# Editing a minibinder against a DUF4160 domain-containing protein

The target was a bacterial DUF4160 domain-containing protein.

Target sequence: MPTILNINGFRFVIWPSDHEPPHVHVFKGKGEAKVYIGSGEMAPSFVLIHDLTKREARQIWDIVAEHQNQLLNAWEGIHGNLDN

Starting binder sequence: LVGDVRRAFRRFDRAVRRGASVDRRSAALTVLISRLAALYDAYARGDSPRSKHLEQASFNLILTGESILRTPDAEARAAKESWYAREVRRFLS

All structures and effects on binding described here were computed rather than measured, and rest on how a model judged each predicted interface.

## R11A

The model suggested that R11A did not affect recognition of the target. Neither the long, charged arginine nor the small alanine made a lasting target contact from this position in binder helix 1. The starting design remained the baseline.

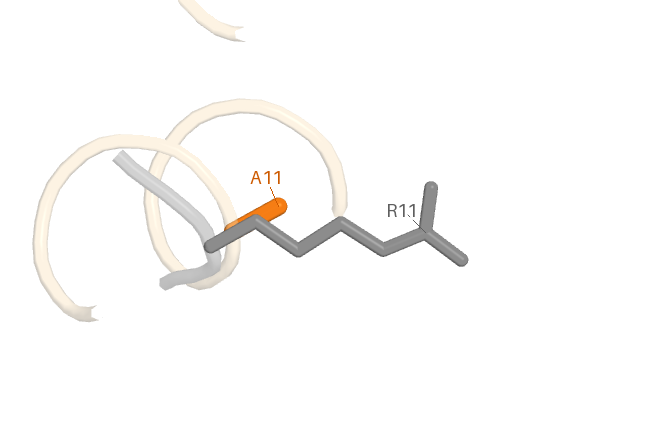
Binder edit R11A, with the old side chain gray and the new one orange; target residues, blue in close-ups, are too distant to appear here. Throughout, dashed lines are the polar contacts of just the one model drawn; only those that persist from model to model count as bonds in the text.

## F12L

The complex bearing F12L was predicted to be about as tight as the baseline's. This helix 1 edit exchanged an aromatic ring for a smaller aliphatic group, neither of which steadily engaged the target. It was not kept.

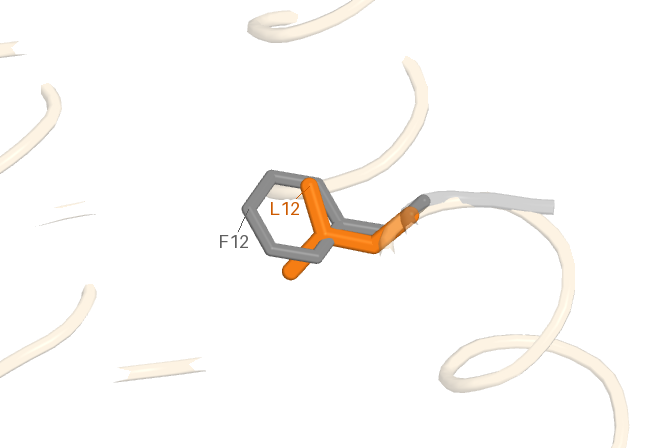
Binder edit F12L, with no target residue near enough to draw.

## S34D and Y40H

The computed effect of S34D with Y40H was positive for binding. Both lay in binder helix 2, where position 34 had no steady target contact before or after. Y40 had rested against target K54, whereas H40 formed a hydrogen bond with it, and binder E55 gained a salt bridge to the same lysine.

A hydrogen-bond acceptor and a carboxylate plausibly suited the lysine's charged amine, although neither edit was tested alone. Both were carried into the new baseline.

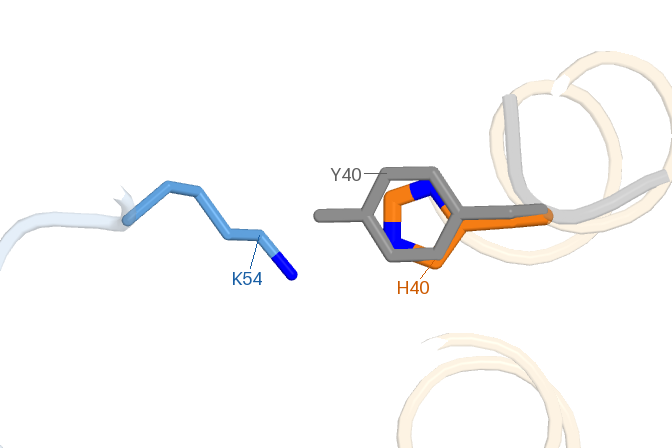
Binder edit Y40H beside target K54.

## E55G and E66V

Predicted affinity fell sharply following E55G and E66V, and the baseline stood. These helix 3 glutamates had formed salt bridges with target K54 and R58, respectively. The candidate could not be placed reliably on the target, so its contacts were unknown. Lost charge pairing was a plausible cause, as was glycine's tendency to destabilize a helix.

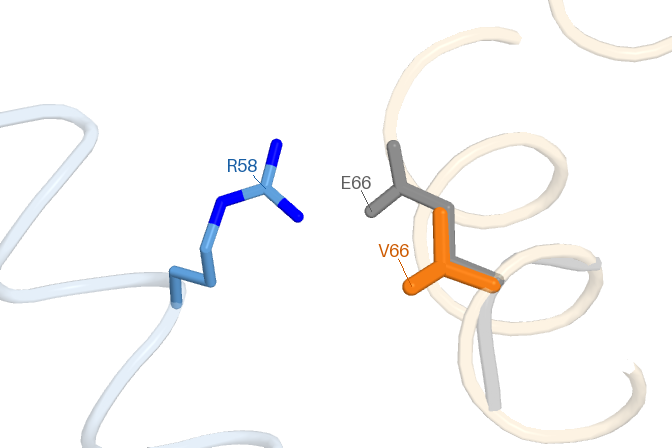
Binder edit E66V near target R58, with the candidate overlaid on the baseline's pose.

## A79Y and W83Y

According to the model, A79Y with W83Y hindered recognition. In binder helix 4, position 79 only grazed target E41 with either side chain. W83 had covered target E41, M42 and A43, but Y83 no longer reached A43, and binder K80 lost its contact with E41. The broader tryptophan ring may have fitted this loop better, though A79Y could have contributed. Neither edit was retained.

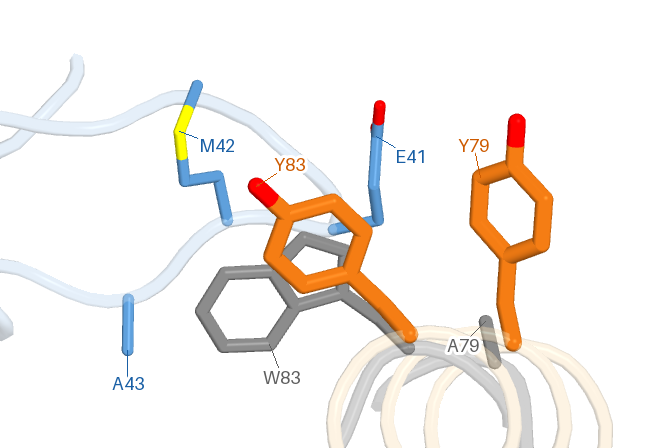
Binder edits W83Y and A79Y with target E41, M42 and A43.

## L63T and R70I

With L63T and R70I, the complex was expected to be far looser than the baseline's. In binder helix 3, L63 had nestled against target F46, R58 and W61, while R70 had paired with target D62. No dependable arrangement emerged for the candidate, which was discarded. Two β-branched residues may have weakened the helix, and polar threonine may have suited the aromatic patch poorly.

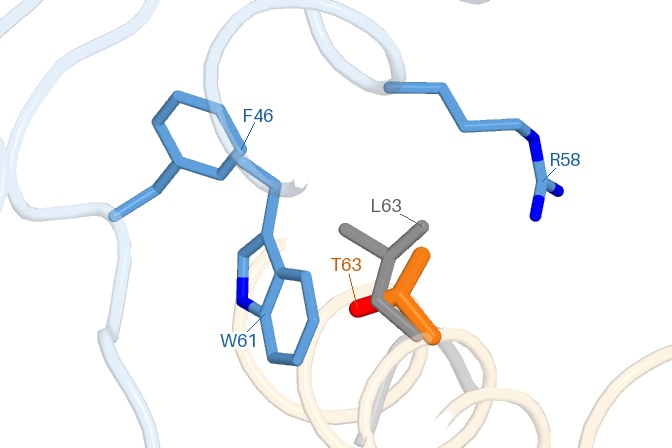
Binder edit L63T, superimposed on the baseline's pose, with target F46, R58 and W61.

## Q56E and L63F

Against the baseline, Q56E with L63F was computed to be strongly negative for binding. Binder Q56, in helix 3, had touched target F46 and hydrogen-bonded to the backbone of F46 and V47. Glutamate might have brought an unpaired charge to that strand, and phenylalanine might have crowded the site of binder L63, but the candidate's placement was too uncertain to tell. The pair was dropped.

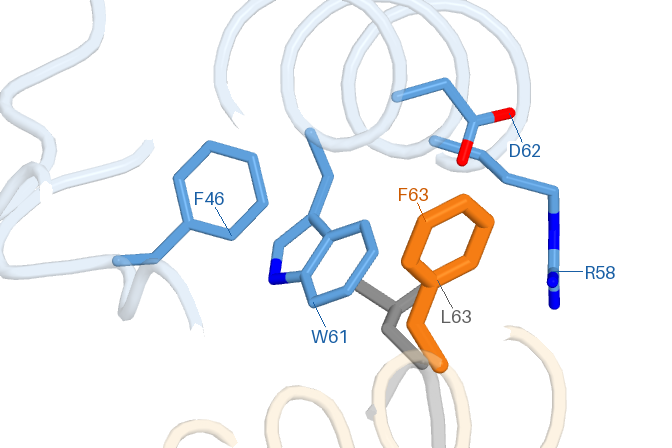
Binder edit L63F, laid over the baseline's pose, with target F46, R58, W61 and D62.

## V2R

Modelled affinity was maintained following V2R. The edit added a positive charge near the start of binder helix 1, where neither valine nor arginine held a contact with the target. The baseline was unchanged.

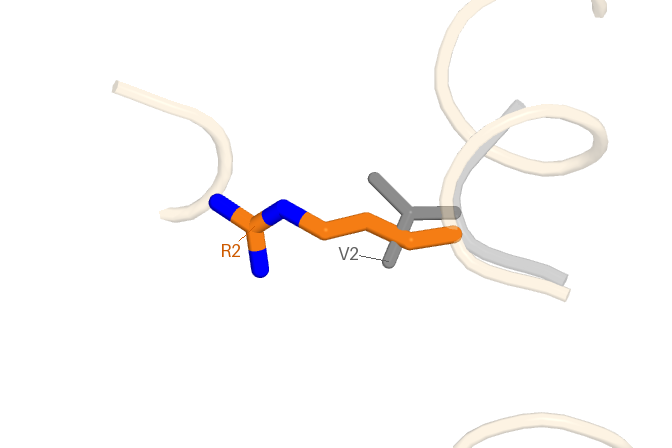
Binder edit V2R, with no target residue within drawing range.

## F59W and E66I

The model indicated that F59W with E66I severely hindered recognition. Binder F59, in helix 3, had lain among target F46, I49, K54 and A57, and binder E66 had paired with target R58. Tryptophan may have been too bulky for that largely nonpolar site, and isoleucine could not supply a salt bridge. The model found no trustworthy binding geometry, and the two effects could not be separated. Neither edit was kept.

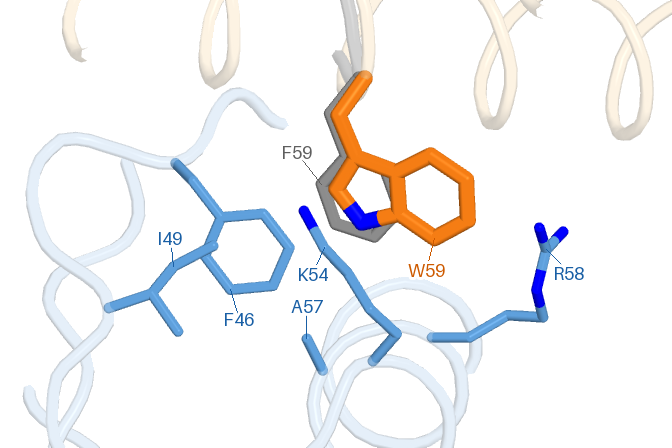
Binder edit F59W, overlaid on the baseline's pose, among target F46, I49, K54, A57 and R58.

## S51A

The predicted complex bearing S51A was about as tight as the baseline's. Removing this hydroxyl from binder helix 3 neither broke nor created a persistent target contact, and the baseline kept its serine.

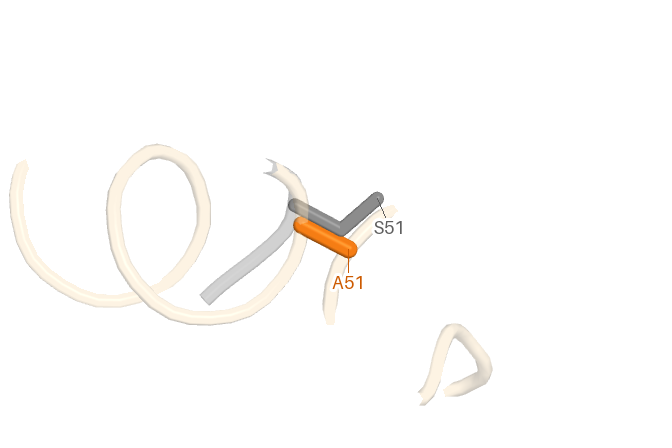
Binder edit S51A, with no target residue close enough to show.

## Q56N and L63E

The computed outcome of Q56N with L63E was strongly negative for binding. Asparagine shortened the binder side chain that had reached target F46 and V47. Glutamate put a charge where leucine had met target F46, R58 and W61, and the cost of shedding its water may have outweighed any attraction to the arginine. The candidate's position was unresolved, and it was set aside with neither edit singled out.

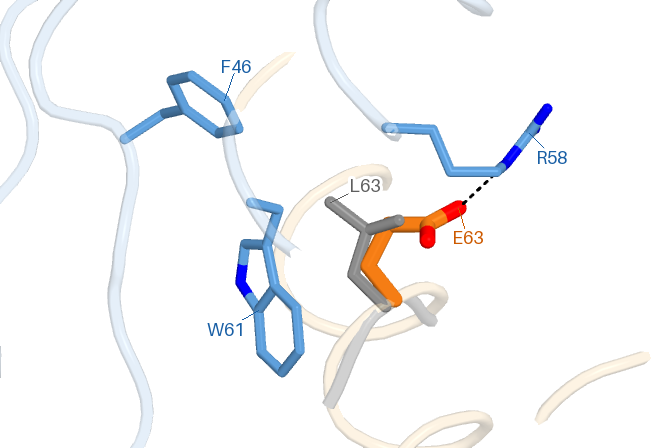
Binder edit L63E with target F46, R58 and W61.

## S67N and A79Q

Following S67N and A79Q, predicted affinity dropped far below the baseline's. Binder position 67, in helix 3, still lay against target W61, and position 79, in helix 4, still brushed target E41. The contacts therefore did not explain the loss. Both edits were discarded.

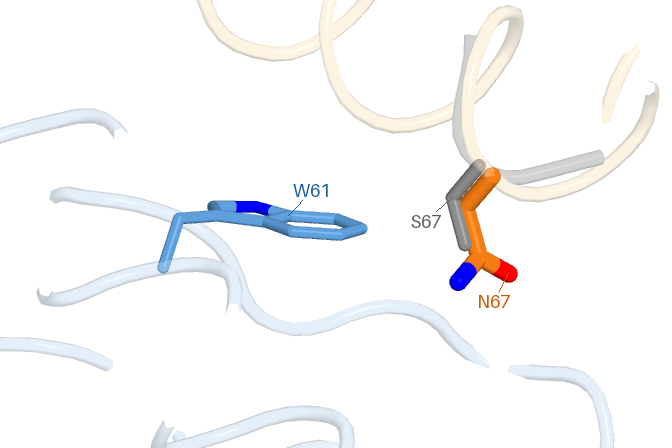
Binder edit S67N beside target W61.

## Q56L

The model suggested that Q56L enhanced recognition. Leucine gave up the hydrogen bonds to the backbone of target F46 and V47, but extended the packing from F46 alone to F46, V47 and I49. Nonpolar contact with this strand was apparently worth more than the polar bonds, perhaps because those had to compete with water. Q56L joined S34D and Y40H in the baseline.

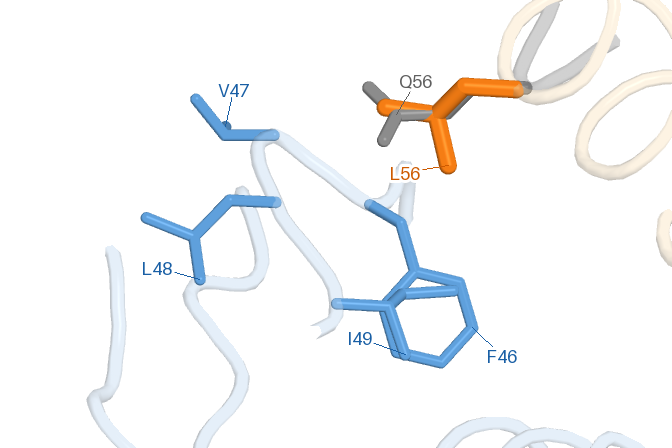
Binder edit Q56L alongside target F46, V47, L48 and I49.

## L63V

The complex bearing L63V was expected to differ little in strength from the baseline's. The shorter valine lost touch with target F46 but still met R58 and W61, suggesting that a compact nonpolar group against those two was sufficient. Leucine stayed in the baseline.

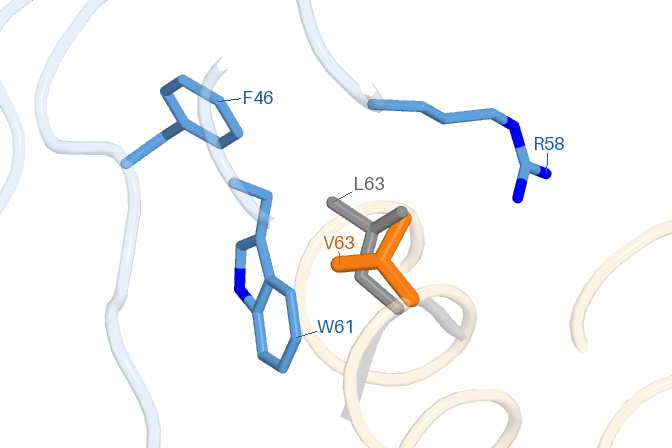
Binder edit L63V with target F46, R58 and W61.

## R70K

The computed result for R70K was flat for binding. Lysine preserved the positive charge but lost the salt bridge to target D62 and found no other steady partner. That bridge thus appeared dispensable, at least while the charge remained. The edit was not adopted.

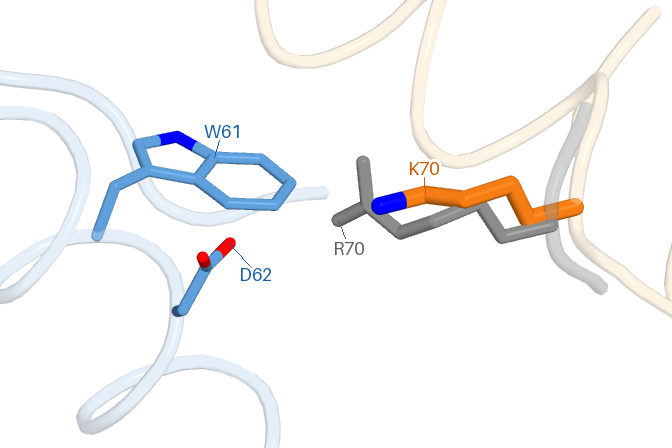
Binder edit R70K near target W61 and D62.

## N60V

Predicted affinity decreased greatly following N60V, and the baseline stood. Binder N60, in helix 3, had lain against target S45 and F46, hydrogen-bonding to S45 and to the F46 backbone. Valine's side chain could make neither bond, and the candidate had no well-defined position on the target. This single edit suggested that the amide helped align the helix with the target strand.

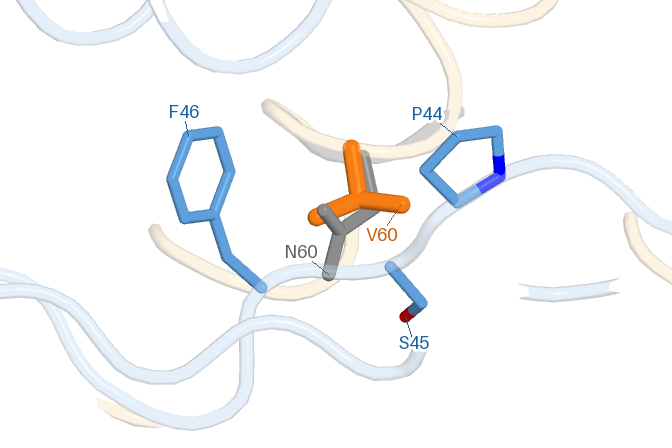
Binder edit N60V, superimposed on the baseline's pose, with target P44, S45 and F46.

## L56V and L63M

In the model, L56V with L63M hindered recognition. Binder V56 retained target F46 but lost V47 and I49, while binder M63 retained target R58 and W61 but lost F46. Binder F59 also lost contact with target I49 and K54. Since L63V had shed the same F46 contact harmlessly, the shorter reach at position 56 was a plausible cause, but a cost from methionine could not be excluded. The pair was not kept.

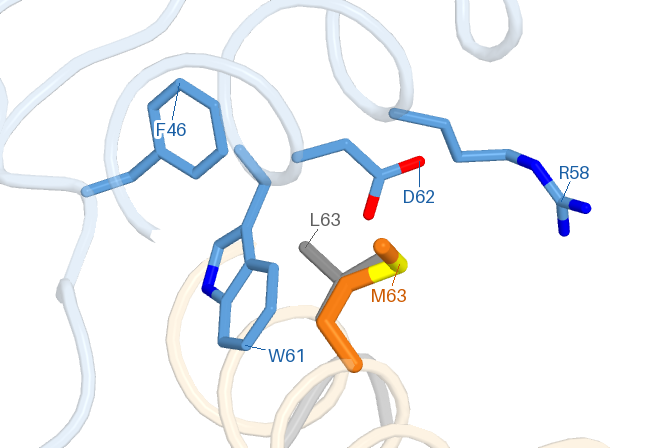
Binder edit L63M with target F46, R58, W61 and D62.

## The resulting design

The best design carried S34D, Y40H and Q56L. It was predicted to bind far better than the starting design, with a confidently modelled interface.

Final binder sequence: LVGDVRRAFRRFDRAVRRGASVDRRSAALTVLIDRLAALHDAYARGDSPRSKHLELASFNLILTGESILRTPDAEARAAKESWYAREVRRFLS

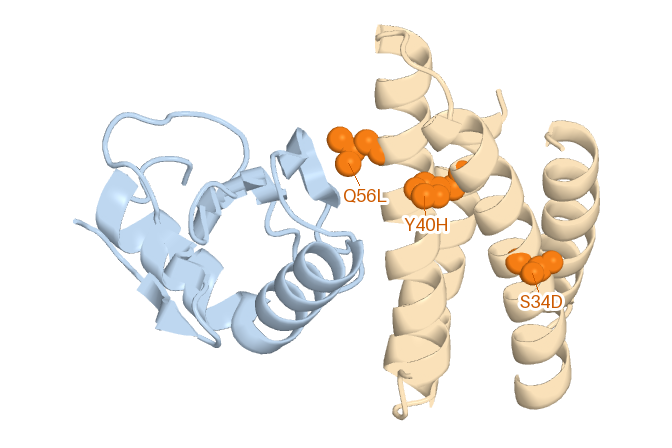
The whole final complex, with the target pale blue, the binder pale orange and the side chains changed from the start shown as orange spheres.

## What the predictions favored

Binder helix 3 carried most of the interface. The predictions favored leucine at 56 against target F46, V47 and I49, phenylalanine at 59 beside it, and leucine or valine at 63 against target R58 and W61. Within this nonpolar face, they favored asparagine at 60, bonded to target S45 and the F46 backbone. Trading hydrogen bonds for a nonpolar side chain thus helped at binder position 56 but was very costly at 60.

Around this core, the best design paired binder H40 and E55 with target K54, and binder E66 with target R58. Binder T64 met target A43, the small binder S67 met target W61, and binder K80 and W83 lay along the target loop from E41 to A43. The edits tried at binder positions 2, 11, 12 and 51 made little difference, as did lysine at 70.

The clearest edit to avoid was N60V. Evidence from paired edits, which could not apportion blame, also argued against removing the binder's acids at 55 and 66, placing shorter or charged residues at 56, putting polar or aromatic ones at 63, enlarging 59, 67 or 79, and shrinking the ring at 83.